Substitutions in a nanobody designed against flagellar protein FliT

Target, flagellar protein FliT: MSNRLTVLEEMNHVLDSWDNQAESGADIIQQMKPLIEGLKGLPNDPYTVEEDQLLKDIYKKETRLVSVMEVAREEIAQELIGLNKNKTAAQHYVYSKQTPIFVNQEL

Starting nanobody: QVQLVESGGGLVQAGGSLRLSCAASGFPVRIFIMYWYRQAPGKEREWVAAIDGDDDSTEYADSVKGRFTISRDNAKNTVYLQMNSLKPEDTAVYYCYVFFFGEYWGQGTQVTVSA

Backbone model:
């Protein structure tokens, strides 16, 4: 396992490789999973200024990825409900808590 | 390992004050939005307060505005909730929360406000 800075740099690289399309987002998430687990398994030493900046960048990119995928999933669900009113299989997904998004971040 | 540990709860008379602490490890609190939630018996968990990582801007539920103050000490990697003018309806288990590539909740600390 590389040190924390190396893990953060690879996470940033994986997110930068994303083509911004919802269709490829699942692949990016799968690539991120082992890096996230590695990061969580490292010692809890205080973050350096360089690590802080990388973590901020990664967090923003990850948040955007998840948001793009959630919007796409909602659009697909609405399309199915609208196109097939007579089908019994139309299901409205119950979203995970959206508490972080629900808290006002407009400031 | 990401961990959140709340403390400072207890029994207090109405009109009193308590300060809750949330000690965080495994991530820097100064970067992330940190939240306080509470859950009263038989009720759903509800949001109480949040503090933004970069600019220290704060937000509060209407029921606690003017009475509660969220703050942080970045050197101690700790978030606080100062609760003043406490009311019996503030009785709940109070939870610290962060989204750090997944949801993390503390174990909670009980606050009981007697009439």
């Amino acid at each position: 396992m590389s040190n924390r800075l190396t893990v953060l740099e690879e996470m940033n690289h994986v997110l930068d490789s994303w083509d911004n399309q919802a269709e490829s987002g699942a692949d990016i998430i799968q690539q991120m999973k082992p890096l996230i687990e590695g990061l969580k398994g490292l010692p809890n030493d205080p973050y350096t200024v360089e690590e802080d900046q990388l973590l901020k960048d990664i967090y923003k990119k990850e948040t955007r990825l998840v948001s793009v995928m959630e919007v796409a999933r909602e659009e697909i669900a609405q399309e199915l409900i609208g196109l097939n009113k007579n089908k019994t299989a139309a299901q409205h997904y119950v979203y995970s808590k959206q508490t972080p998004i629900f808290v006002n971040q407009e400031l | 390992q990401v961990q959140l540990v709340e403390s400072g709860g207890g029994l207090v008379q109405a009109g009193g004050s308590l300060r809750l602490s949330c000690a965080a490890s495994g991530f820097p609190v100064r970067i992330f939005i940190m939240y306080w939630y509470r859950q009263a018996p038989g009720k759903e968990r509800e949001w109480v307060a949040a503090i933004d990582g970069d600019d220290d801007s704060t937000e509060y539920a209407d029921s606690v505005k003017g009475r509660f103050t969220i703050s942080r000490d970045n050197a101690k990697n700790t978030v606080y909730l100062q609760m003043n003018s406490l009311k019996p309806e503030d009785t709940a288990v109070y939870y610290c929360y962060v989204f750090f590539f997944g949801e993390y909740w503390g174990q909670g600390t009980q606050v009981t406000v007697s009439a």

All structures and effects on binding described here were computed predictions, not laboratory measurements.

The first variant carried p.Phe101Trp in CDR3 (chains numbered sequentially). Binder Phe101 lay against FliT Met11, Ile36, Leu55 and Ile58, with a backbone hydrogen bond to Lys40. The variant was predicted to bind more tightly and became the reference. Tryptophan kept those contacts and hydrogen-bonded to FliT Glu62, although binder Phe100 left FliT Leu55. The indole probably suited a hydrophobic patch with an acidic edge.

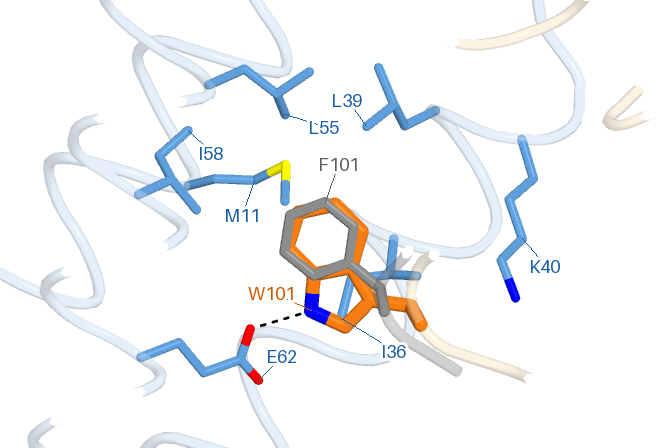
Binder p.Phe101Trp, with the old side chain gray, the new one orange and FliT residues, including Met11, Ile36 and Glu62, blue. The close-ups each come from a single predicted structure, whose polar contacts are dashed; the text follows the consensus of the predictions, so the two can differ.

The CDR3 substitution p.Tyr97Leu replaced a tyrosine with no persistent target contact. Predicted binding was essentially unchanged, and the reference stayed. The nanobody shifted its position, but leucine did not engage FliT either, which may explain the indifference.

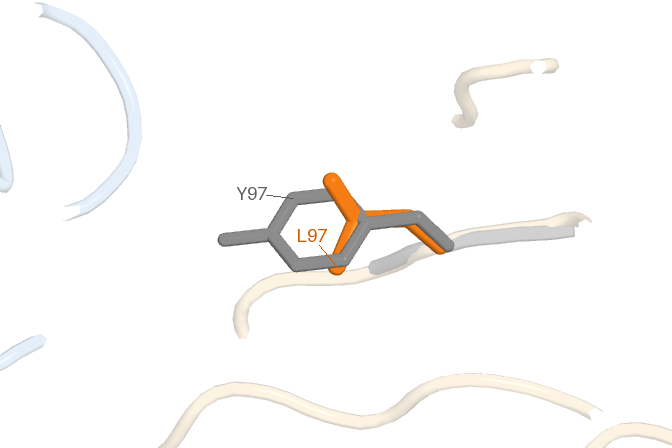
Binder p.Tyr97Leu, with the old binder superimposed on the new pose and no FliT residue close enough to draw.

Next, p.Ile31Leu in CDR1 was paired with p.Tyr97Lys. Ile31 touched FliT Leu55, while Tyr97 had no regular partner. The pair was predicted to bind more weakly. Leu31 still met Leu55 and Lys97 remained unengaged, so the contacts did not explain the loss or identify its source.

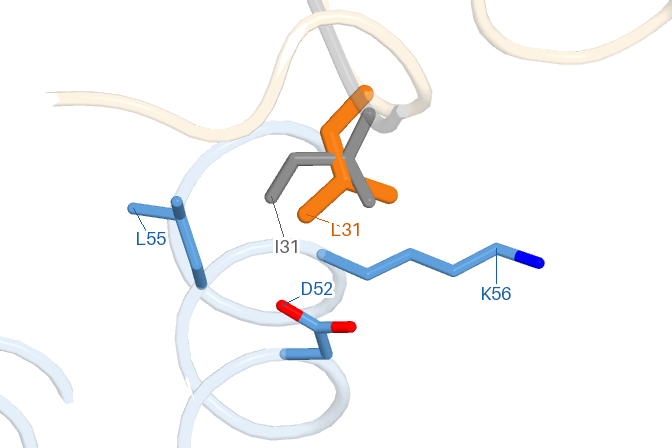
Binder p.Ile31Leu beside FliT Asp52, Leu55 and Lys56.

In CDR3, p.Phe100Lys replaced a ring resting against FliT Lys40. This was predicted to destabilize the complex severely, and no reliable binding arrangement emerged. Losing the aromatic surface was a plausible cause, perhaps compounded by bringing two lysines together.

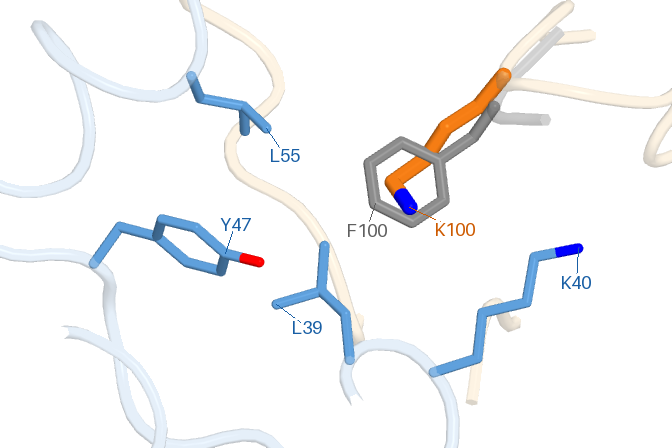
Binder p.Phe100Lys, superimposed on the reference pose, near FliT Leu39, Lys40 and Leu55.

Another variant combined p.Arg30Pro and p.Phe99Tyr. In CDR1, Arg30 formed a salt bridge with FliT Asp52; in CDR3, Phe99 contacted FliT Pro100 and Phe102. The variant was predicted to bind far worse and could not be placed with confidence. Proline removed a charge and restricted the backbone, while tyrosine added a hydroxyl at a nonpolar contact; either could have mattered.

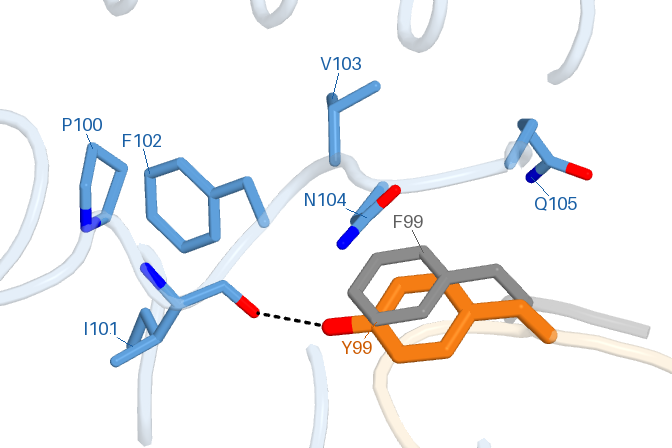
Binder p.Phe99Tyr beside the FliT segment from Pro100 to Gln105.

With p.Tyr104Asp, an acid replaced the CDR3 tyrosine that hydrogen-bonded to FliT Lys40. Weaker binding was predicted. Aspartate made no lasting contact, probably being too short to reach the lysine despite its complementary charge. A new salt bridge between binder Asp54 and FliT Lys60 did not make up the difference.

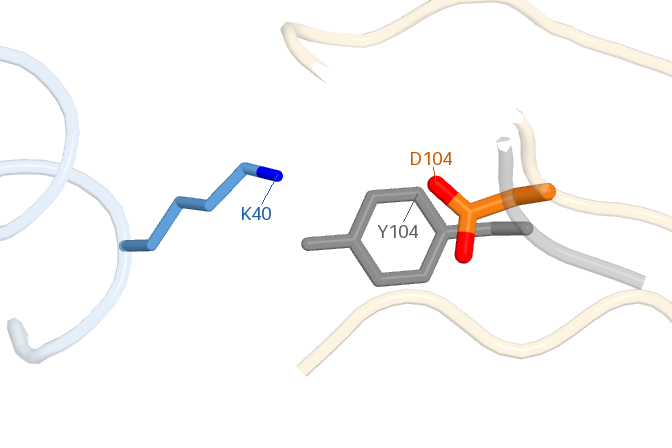
Binder p.Tyr104Asp with FliT Lys40.

The substitution p.Phe100Ala trimmed the ring beside FliT Lys40 to a methyl group. This variant was predicted to bind much more weakly, with no dependable placement. Because alanine is uncharged, loss of the ring was the simplest explanation for both results at this position.

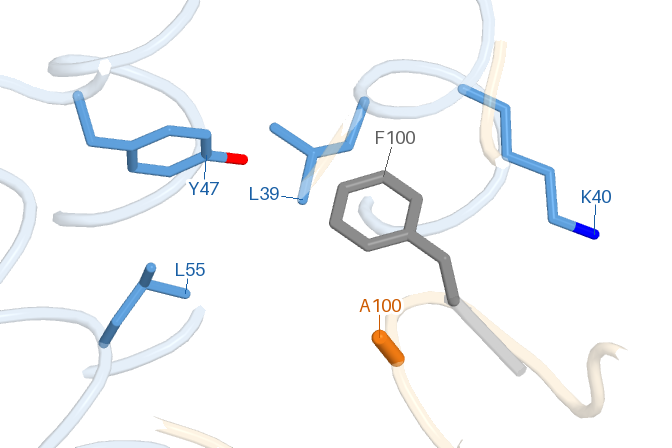
Binder p.Phe100Ala near FliT Leu39, Lys40, Tyr47 and Leu55.

Back in CDR1, p.Ile31Val shortened a side chain touching FliT Leu55. It was predicted to stabilize the complex and joined Trp101 in the reference. Valine contacted FliT Asp52 and Lys56 as well as Leu55. Its compact, beta-branched shape may have fitted this helix more closely than isoleucine or leucine did.

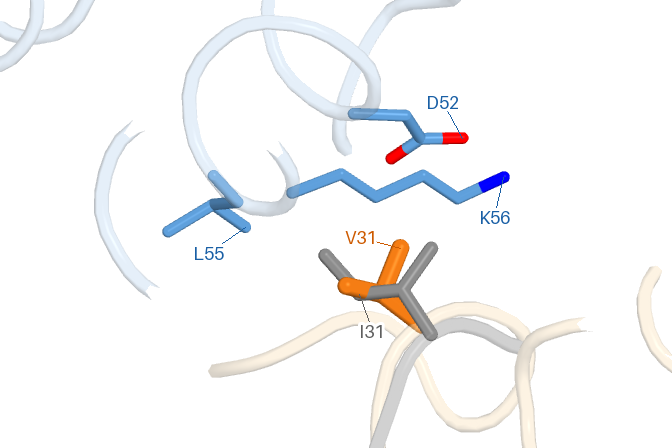
Binder p.Ile31Val beside FliT Asp52, Leu55 and Lys56.

The neighbouring p.Phe32Asn exchanged a ring lying on FliT Leu55 for a small amide. Binding was predicted to be far worse, and the nanobody's position became uncertain. In this background, asparagine apparently could not compensate for the lost hydrophobic contact.

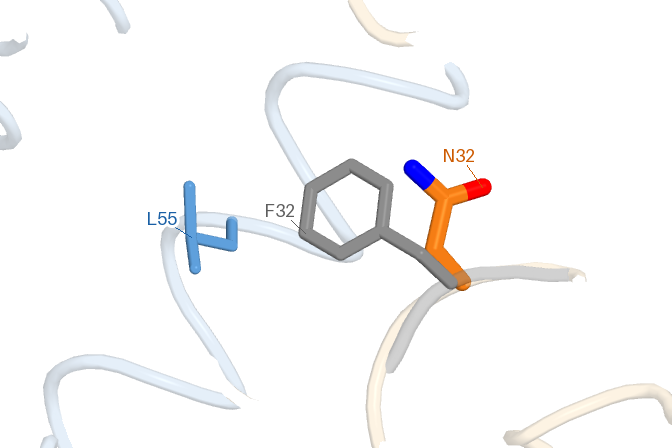
Binder p.Phe32Asn, superimposed on the reference pose, with FliT Leu55.

Then p.Tyr104Gln put a neutral amide in place of the tyrosine bonded to FliT Lys40. It was predicted to destabilize the complex. Glutamine only grazed Lys40, although binder Trp101 gained contact with FliT Phe102. As with aspartate, tyrosine's reach and rigidity seemed to be missing.

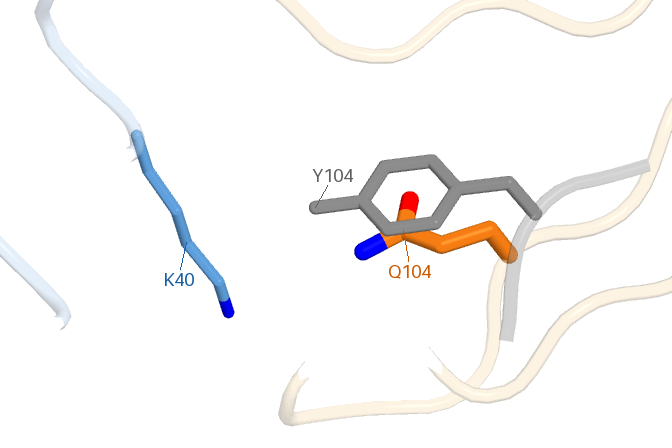
Binder p.Tyr104Gln with FliT Lys40.

In CDR3, p.Gly102Gln added a side chain where glycine just brushed FliT Lys40 and Gln105. The variant was predicted to bind worse. Glutamine hydrogen-bonded to Lys40, but binder Trp101 and Tyr104 lost their bonds to that residue. The new side chain may have displaced them or altered a loop shape that depended on glycine.

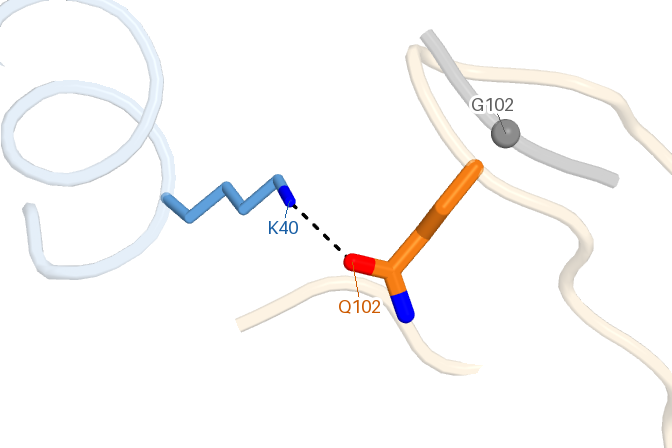
Binder p.Gly102Gln with FliT Lys40.

The next variant paired p.Phe32Asn with p.Phe99Glu. In the reference, Phe32 rested on FliT Leu55, and Phe99 now only skimmed FliT Gln105. The combination was predicted to bind more tightly, and both substitutions entered the reference. Asn32 lay against FliT Tyr59 and hydrogen-bonded to it, while Glu99 scarcely reached FliT Phe102. Binder Val31 gained contact with Tyr59, and binder Phe100 regained Leu55. Since p.Phe32Asn alone had been strongly unfavorable, Glu99 probably let the loops settle differently, though its own contacts did not show how, and it was never tried alone.

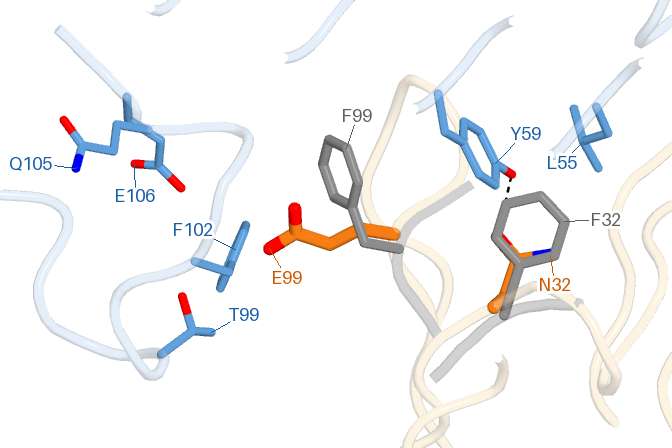
Binder p.Phe32Asn and p.Phe99Glu with FliT Leu55, Tyr59, Phe102 and Gln105.

In CDR1, p.Pro28Arg replaced a proline nestled against FliT Tyr47 and Leu55. This was predicted to destabilize the complex greatly, leaving no trustworthy arrangement. A long, charged side chain probably suited that hydrophobic spot poorly, and the loop may also have needed proline's stiffness.

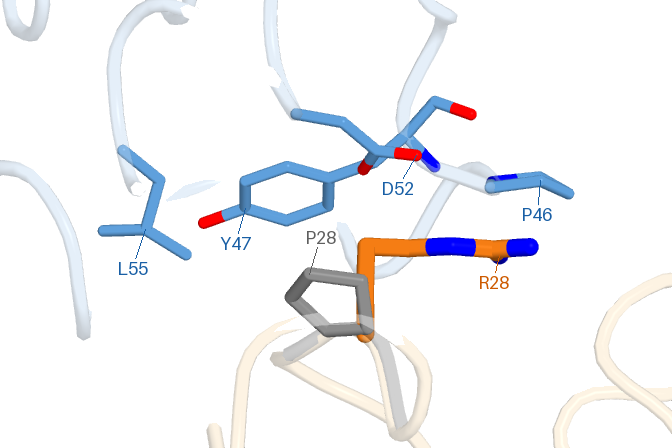
Binder p.Pro28Arg, superimposed on the reference pose, near FliT Tyr47, Asp52 and Leu55.

Together, p.Pro28Thr and p.Asn32Asp altered the same proline and the amide bonded to FliT Tyr59. Much weaker binding was predicted, without a well-defined pose. Loss of the proline ring would fit the preceding result, but the new charge at position 32 could equally have contributed.

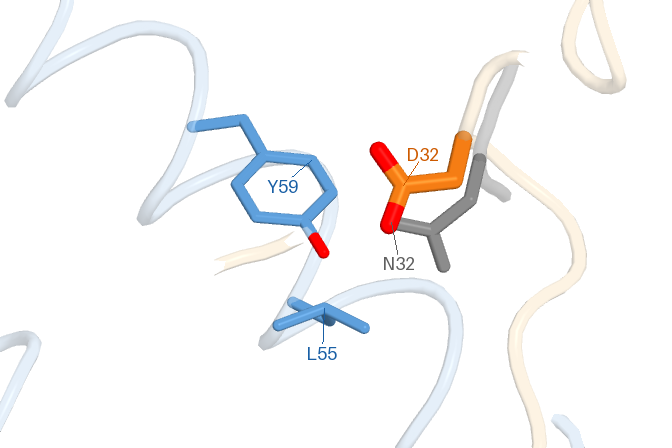
Binder p.Asn32Asp, superimposed on the reference pose, with FliT Leu55 and Tyr59.

Also in CDR1, p.Phe27Tyr accompanied p.Arg30Pro. Phe27 made only glancing contact with FliT Tyr47, while Arg30 held its salt bridge to FliT Asp52. The variant was predicted to bind far worse, and its placement was unresolved. Both variants containing Pro30 had now fared badly, consistent with a useful salt bridge, but neither isolated that substitution.

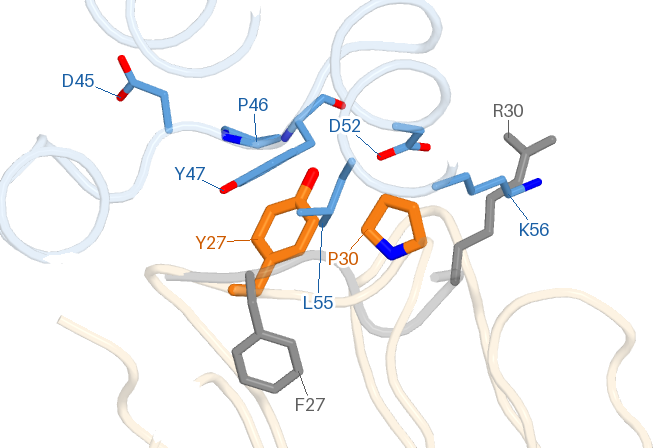
Binder p.Phe27Tyr and p.Arg30Pro, superimposed on the reference pose, near FliT Tyr47 and Asp52.

On its own, p.Phe27Tyr added a hydroxyl to the ring that brushed FliT Tyr47. The variant was predicted to bind much more weakly. Tyr27 had no consistent target contact, and binder Tyr104 lost its hydrogen bond to FliT Lys40. The hydroxyl may have disturbed packing within the nanobody, so the preceding loss could not simply be assigned to proline.

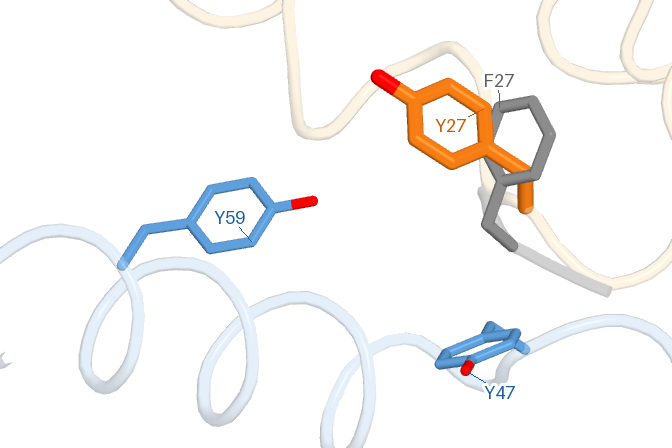
Binder p.Phe27Tyr with FliT Tyr47 and Tyr59.

The best design carried p.Ile31Val, p.Phe32Asn, p.Phe99Glu and p.Phe101Trp. It was predicted to bind far better than the starting nanobody, with moderate confidence in the modelled interface.

Final nanobody: QVQLVESGGGLVQAGGSLRLSCAASGFPVRVNIMYWYRQAPGKEREWVAAIDGDDDSTEYADSVKGRFTISRDNAKNTVYLQMNSLKPEDTAVYYCYVEFWGEYWGQGTQVTVSA

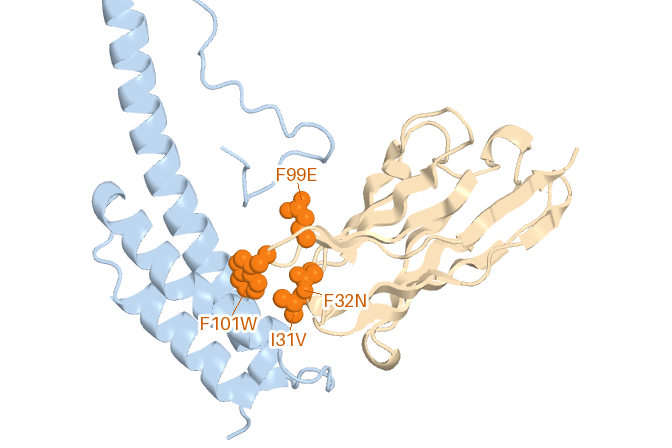
The final complex, with FliT pale blue, the nanobody pale orange and the substituted side chains as orange spheres.

Overall, the predictions favored a binder that covered the helical surface around FliT Leu55 and met the polar groups at its edges. In CDR3, that meant tryptophan at 101 to span the hydrophobic patch and reach FliT Glu62, an aromatic ring at 100, and glycine at 102 with tyrosine at 104 to preserve bonding to FliT Lys40. In CDR1, they favored proline at 28 and compact valine at 31, with Arg30 retained opposite FliT Asp52. Asparagine at 32, facing FliT Tyr59, was favored only alongside glutamate at 99. The changes to avoid were removing the rings at 28, 100 or 104, putting glutamine at 102, and adding a hydroxyl to Phe27, even though that residue hardly met the target.